# Mutations in an antibody Fv designed against FabZ

Target, FabZ: MNILPRKITDKAVVENLIPQKAPFVMVDSLHAFSSEMITAGLTVTADNLFTDNNNFQESGIIEHMAQSVALHTGYDFFLKEEHAPTGYIGAIKKITIEELPKVGDTLITTVHILQEFMGITLVSVSTKCNGEVIAIGEMKTALA

Starting Fv (VH and VL, each numbered sequentially): VH: EVTLKESGPALVKPTQTLTLTCTFSGFSIDTIRVIPGWIRQPPGKALEWLANILYLNLKKYNPSLKNRLTISKDTSKNQVVLTMTNMDPVDTATYYCARLDDGPLDVWGQGTMVTVSS VL: DIQMTQSPSSLSASVGDRVTITCLASEDVKNNLAWYQQKPGKAPKLLIYAASSLESGVPSRFSGSGSGTDYTLTISSLQPEDFATYYCQQMRGGTMTFGGGTKVEIK

The two are predicted to dock like this:
């Protein structure tokens, strides 16, 4: 159940919700949020760190997914009016990537929180480009 | 503790190929977070970036040196290797290994001096 | 290739002085800019990243500012340990360019 009043597309606002800074920012919009999910976006630019030869590379897709998870935590703590916890650890599992986005494409990634156990959070991630799922996987995260 | 250690020859003759190895300790380079790279500094001169290798072998090179550089990593040895072809006396410099970790170059090796002369 | 012009190339200052070092980029680097300190015989040490973010463990007398093509490193009150060479560095698009360096000497 999305509780986000409206989509956040101001990159500066989105950037302040994650620990990464330029040039490592791989999310630029927040589309939907609940306690159990987030939808985040990224428009691929030619000067993106992970762009090579007009294509957004697999490593960039994976970083975008990881930062979408980080954005969920950041927004959750923002709503609580608390500082987000220091430190996080991401493990990436079962990633399947079918095609690479091109410069100008917009990625939409949905993260679902599957379970939490002993301070570890398991999530599923799915990335769409041009309306089609191009990448899926699972990740493990931890807060300090 | 995180450490980076450069190794390779101290002396190279003109036209030879330089091979440098950086050995990482205290963490694995087989992660998306860590981006190893190489920077050099000729004696008394400014820093010059050479190359980085990103997760899943995405490579970035200094455009002015691209045709002379190859960067690779061996995750089983936790090592990054730089080769530079056709060495010239102007390439005499201290060569640093360094990493990006969710940001700029936060950890540097101590550097290794490479002299190119006949 | 983005050129970085750093000025001054050297300066002399006294302990307690406010020191300002500038970098001009040949094109907008979109805050993908870092500052490093290097002492003789040592590797560079990171001070500032993302134009204005202070690296952990760096004293608060160091600050970074600027945007677009114009960036500044400020040392609000120079200390004896701050005599070093300082470099700016851009990394827009994953390629890096360093400024020529600024040597800060004791007056």

All structures and changes in binding described here are computed predictions, not measurements.

Step 1. VH L54->M is expected to hurt binding relative to the starting design, which serves as the reference. This CDR-H2 leucine rests against FabZ L49 and F50, and methionine reaches the same residues. The contacts alone do not explain the loss, though a branched, less flexible side chain may fit this hydrophobic loop better. The reference keeps leucine.

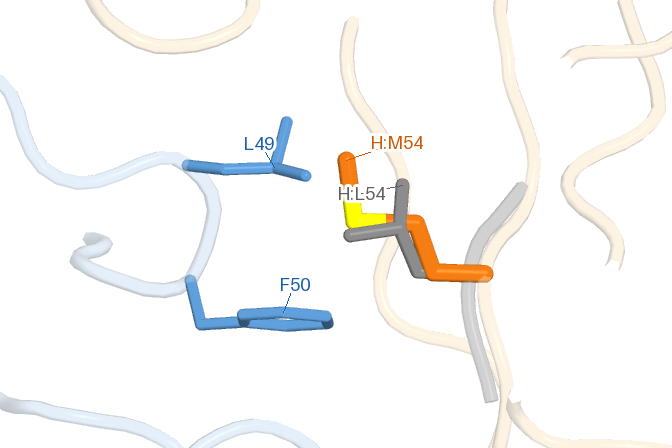
VH L54->M beside FabZ L49 and F50, with the old side chain gray, the new one orange and the target residues blue. The close-ups each come from a single predicted structure, whose polar contacts are dashed; the text counts only contacts that most of the models share.

Step 2. With VL R92->Y, the modelled interaction gets much weaker, and the mutation is dropped. In CDR-L3, arginine lies against FabZ D47 and forms a salt bridge with it. The variant cannot be placed reliably on the target, so its contacts are unknown, but tyrosine's lack of positive charge is a likely cause.

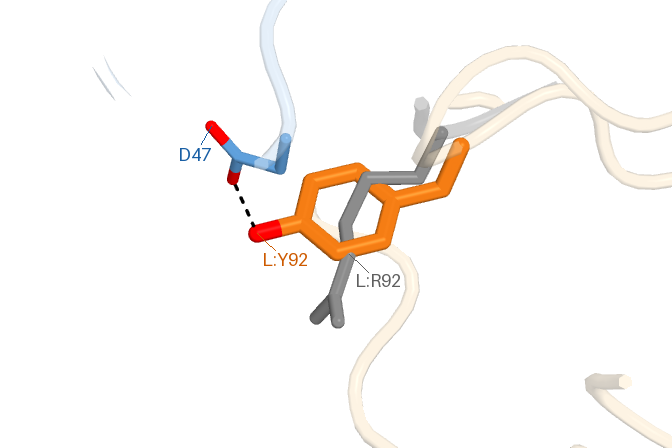
VL R92->Y beside FabZ D47.

Step 3. VH L58->R with VL N31->S is predicted to be strongly deleterious. VH L58 in CDR-H2 sits against FabZ F50, D52 and Q57, whereas VL N31 in CDR-L1 only grazes FabZ A22. Lost leucine packing seems the likelier cause, but the variant's binding mode is uncertain and the two effects cannot be separated. Neither mutation is kept.

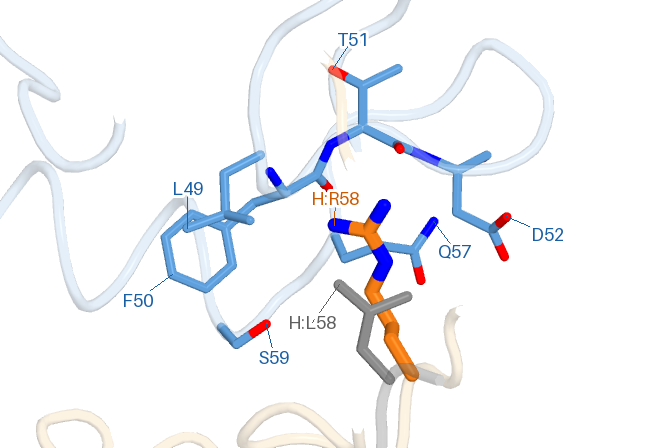
VH L58->R, overlaid on the reference pose, near FabZ F50, D52 and Q57.

Step 4. VH L58->K with VH G103->V underperforms the reference by a wide margin in silico and is set aside. Lysine could in principle pair with FabZ D52, yet no dependable complex emerges. Its charge may suit FabZ F50 poorly, or valine may strain CDR-H3 where glycine just brushes FabZ F24.

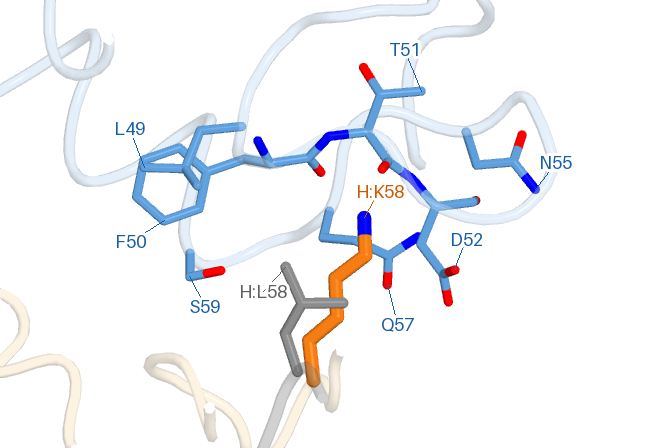
VH L58->K, overlaid on the reference pose, near FabZ F50, D52 and Q57.

Step 5. For VH L58->Q with VH L100->A, predicted affinity is far lower, so both leucines stay. Glutamine brings a polar amide to the position facing FabZ F50, and alanine shortens a CDR-H3 side chain that touches FabZ F24. Either could cost hydrophobic contact, although the new interface is too uncertain to show it.

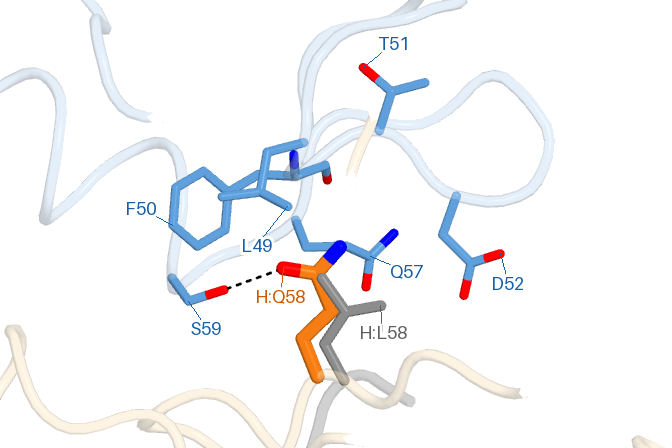
VH L58->Q near FabZ F50, D52 and Q57.

Step 6. VH K60->I with VH D102->F is expected to hurt greatly and is not carried forward. VH K60 in CDR-H2 donates hydrogen bonds to the backbone of FabZ L49 and T51, which an isoleucine side chain cannot do. VH D102 in CDR-H3 touches FabZ Q20 and lies near the like charge of FabZ E63. Any relief of that repulsion appears to be outweighed, and the variant has no trustworthy pose.

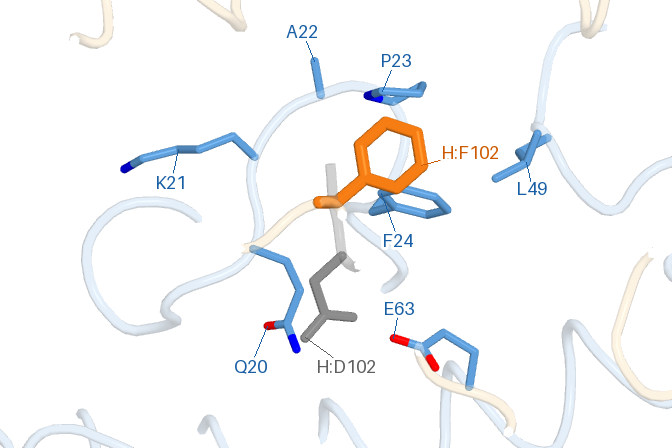
VH D102->F, overlaid on the reference pose, near FabZ Q20, F24 and E63.

Step 7. VH L54->S makes the modelled interaction much weaker, leaving the reference unchanged. Serine's contacts cannot be assigned, but it is probably too small and polar to cover FabZ L49 and F50. The milder loss with methionine suggests that hydrophobic bulk matters most here, with shape also contributing.

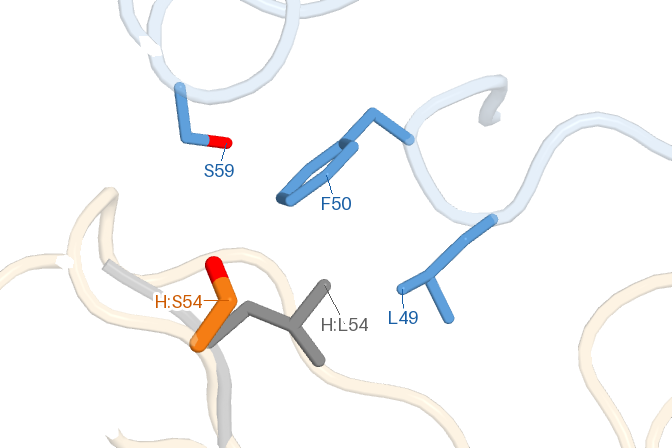
VH L54->S, overlaid on the reference pose, near FabZ L49, F50 and S59.

Step 8. VH K60->R with VH D102->S is predicted to be highly deleterious and is discarded. Arginine preserves the charge, but its broad guanidinium group may not reproduce lysine's bonds to the backbone of FabZ L49 and T51. Serine might instead weaken the contact with FabZ Q20. With paired mutations and an unresolved complex, both readings remain open.

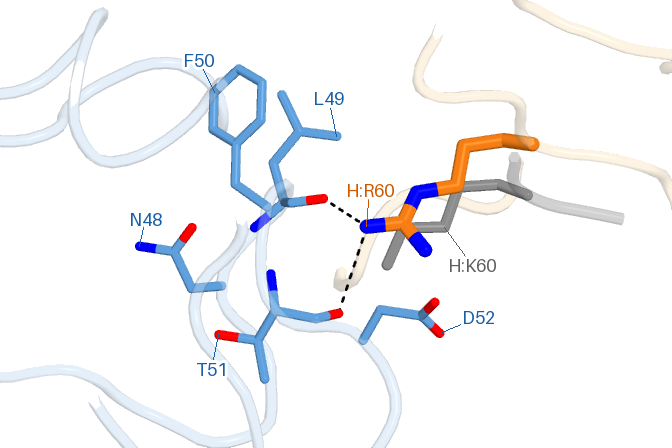
VH K60->R beside the FabZ loop from N48 to D52.

Step 9. Predicted affinity is much lower with VH L58->P, so leucine remains. This mutation stands alone, showing that the position is sensitive in its own right. The model does not settle on a complex; proline plausibly gives up packing against FabZ F50, D52 and Q57, and may also distort the CDR-H2 backbone.

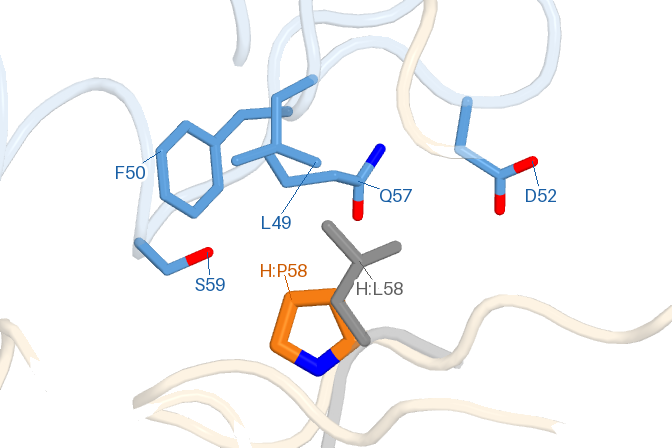
VH L58->P near FabZ F50, D52 and Q57.

Step 10. VH Y55->S badly underperforms in silico and is not retained. This CDR-H2 tyrosine leans on FabZ S59 and shares a backbone hydrogen bond with it. Such a bond need not depend on the ring, so lost aromatic packing or loop support is the more natural inference, though the variant's placement is unreliable.

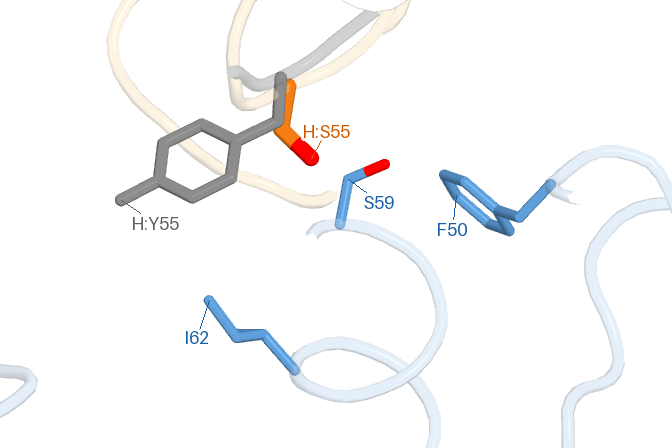
VH Y55->S near FabZ F50, S59 and I62.

Step 11. Combining VH I32->H with VH L54->W is expected to hurt severely, and the reference stands. VH I32 in CDR-H1 lies against the helical FabZ residues I62 and E63. Histidine is more polar, while tryptophan may be too large for the space beside FabZ L49 and F50. No credible pose is available to distinguish these explanations.

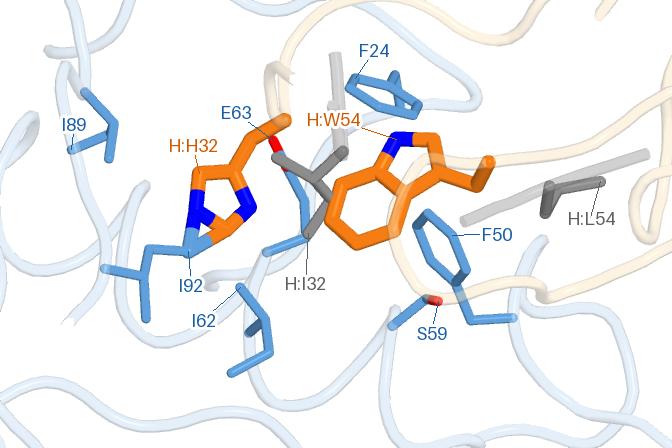
VH I32->H and VH L54->W among FabZ F24, F50, S59, I62 and E63.

Step 12. With VH R33->Y, the modelled interaction gets far weaker, so arginine stays. This CDR-H1 residue has no persistent target contact in the reference, and the variant's geometry is uncertain, so contacts do not explain the result. Arginine may support the loop or complement the acidic surface around FabZ E63.

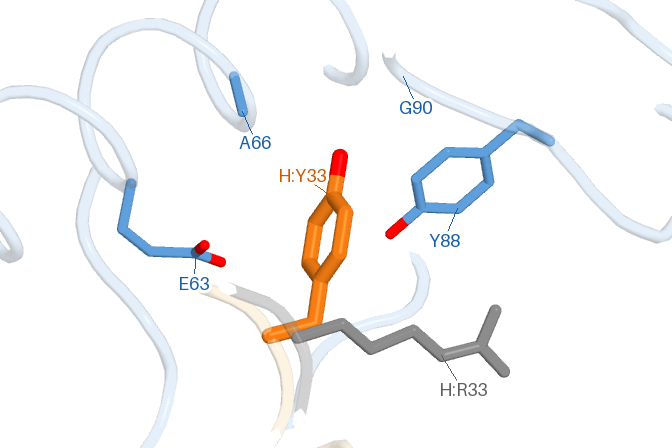
VH R33->Y, overlaid on the reference pose, near FabZ E63, A66 and Y88.

Step 13. VH I32->S with VL G94->F is predicted to be strongly deleterious, and both are dropped. Serine offers less surface to FabZ I62 and E63, while phenylalanine adds bulk in CDR-L3 where glycine only skims FabZ L49. Lost packing or new crowding could be responsible, but the Fv cannot be positioned well enough to tell.

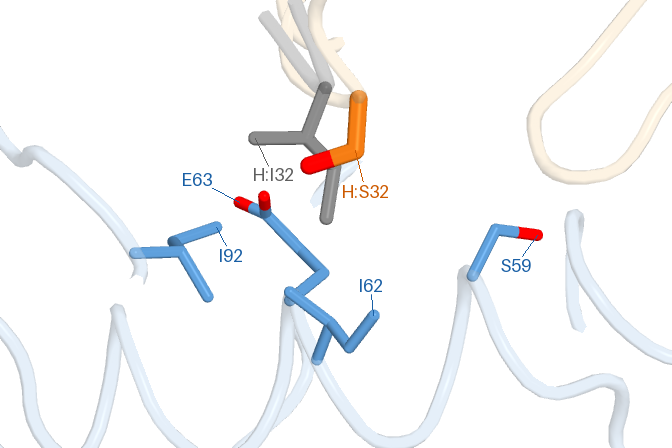
VH I32->S, overlaid on the reference pose, near FabZ S59, I62 and E63.

Step 14. VH D102->A with VL K30->S gives far lower predicted affinity and is not adopted. Alanine removes a negative charge near FabZ E63, but serine cannot keep the salt bridge from CDR-L1 to FabZ D47. The new contacts are undetermined. Losing the bridge is a plausible cause, although the other pairs that replace VH D102 also fare poorly.

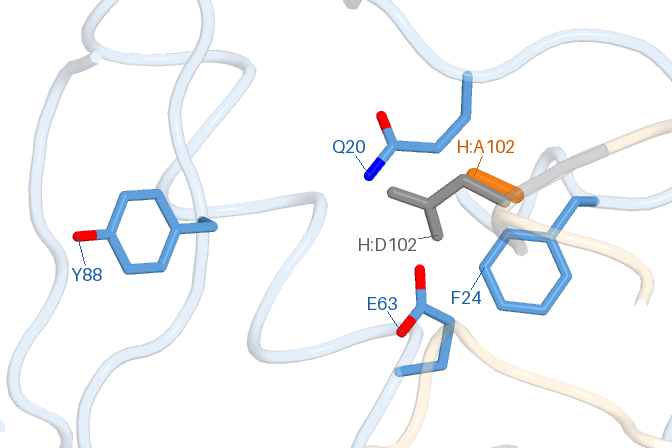
VH D102->A near FabZ Q20, F24 and E63.

Step 15. VL N32->L is expected to help, and the variant becomes the reference. Asparagine at this CDR-L1 position touches FabZ P23, whereas leucine covers both A22 and P23, probably because a nonpolar side chain better matches their hydrocarbon surfaces. Elsewhere, VH L56 gains contact with FabZ S59, and VH D102 is no longer close to FabZ E63, which may also contribute. The gain comes despite VH I32 losing contact with FabZ I62, and framework residue VL Y49 with FabZ K21.

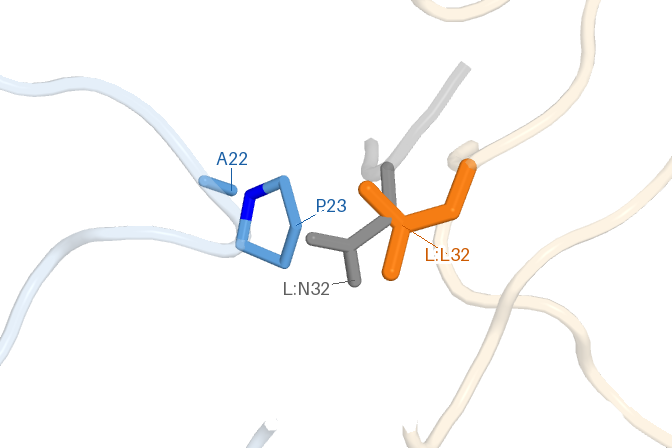
VL N32->L beside FabZ A22 and P23.

Step 16. VH L56->V with VL R92->N greatly underperforms the new reference in silico and is discarded. Valine shortens the CDR-H2 side chain that meets FabZ E58 and S59, and asparagine cannot form the salt bridge to FabZ D47. No reliable complex results. The lost charge would agree with step 2, but valine may share the blame.

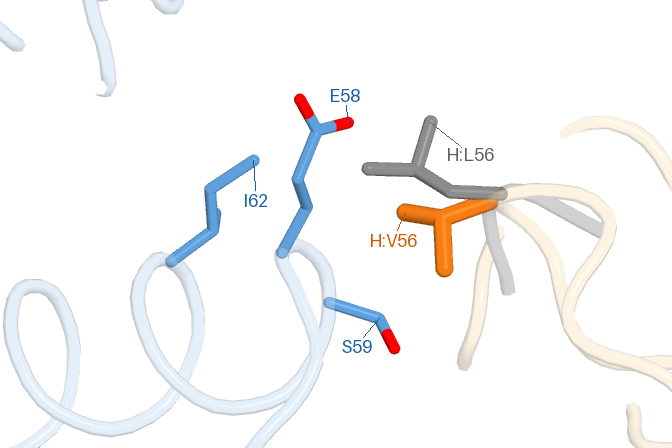
VH L56->V, overlaid on the reference pose, near FabZ E58, S59 and I62.

Step 17. VH L100->T with VH P104->K is predicted to be beneficial, and both are carried forward. Although VH L100 touches FabZ F24 in the starting design, neither CDR-H3 position holds a consistent target contact in the current reference or in the variant. Contacts therefore do not explain the gain. A change in loop shape or extra positive charge near an acidic site is possible, and neither mutation can be credited alone.

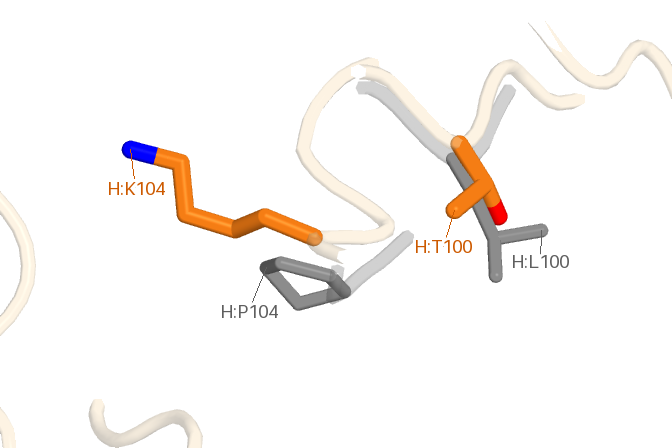
VH L100->T and VH P104->K, with no FabZ residue close enough to be drawn.

The best design of the series carries VL N32->L, VH L100->T and VH P104->K. Its predicted affinity is far higher than that of the start, and its interface is modelled with confidence.

Final Fv: VH: EVTLKESGPALVKPTQTLTLTCTFSGFSIDTIRVIPGWIRQPPGKALEWLANILYLNLKKYNPSLKNRLTISKDTSKNQVVLTMTNMDPVDTATYYCARTDDGKLDVWGQGTMVTVSS VL: DIQMTQSPSSLSASVGDRVTITCLASEDVKNLLAWYQQKPGKAPKLLIYAASSLESGVPSRFSGSGSGTDYTLTISSLQPEDFATYYCQQMRGGTMTFGGGTKVEIK

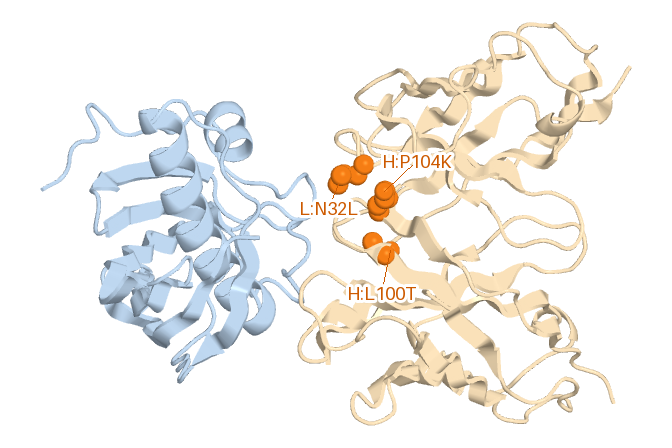
The whole final complex, with FabZ pale blue, the Fv pale orange and the side chains that differ from the start as orange spheres.

Against FabZ, the predictions favor a largely hydrophobic CDR-H2. VH L54 covers FabZ L49 and F50, VH L58 meets FabZ F50, D52 and Q57, and VH Y55 and L56 rest on the target helix around S59. Beside them, VH K60 supplies hydrogen bonds to the backbone of FabZ L49 and T51. In the final model, CDR-H1 extends this surface, with VH I32 against FabZ E63, VH I35 against FabZ L49, and VH R33 now against FabZ Q20 and F24.

On the light chain, the predictions favor nonpolar side chains at FabZ A22 and P23, supplied by VL L32 with VL M91 also on the proline. They also favor positive charge around FabZ D47, which forms salt bridges with VL K30 and R92 and a backbone hydrogen bond with VL G93. CDR-H3 accepts threonine and lysine together at VH 100 and 104, outside the steady contacts.

The clearest things to avoid, from single mutations, are methionine and especially serine at VH 54, serine at VH 55, proline at VH 58, and tyrosine in place of VH R33 or VL R92. The case against charged or polar residues at VH 58, and for retaining VH I32, VH L56, VH K60, VH D102 and VL K30, is less certain because it rests on paired mutations.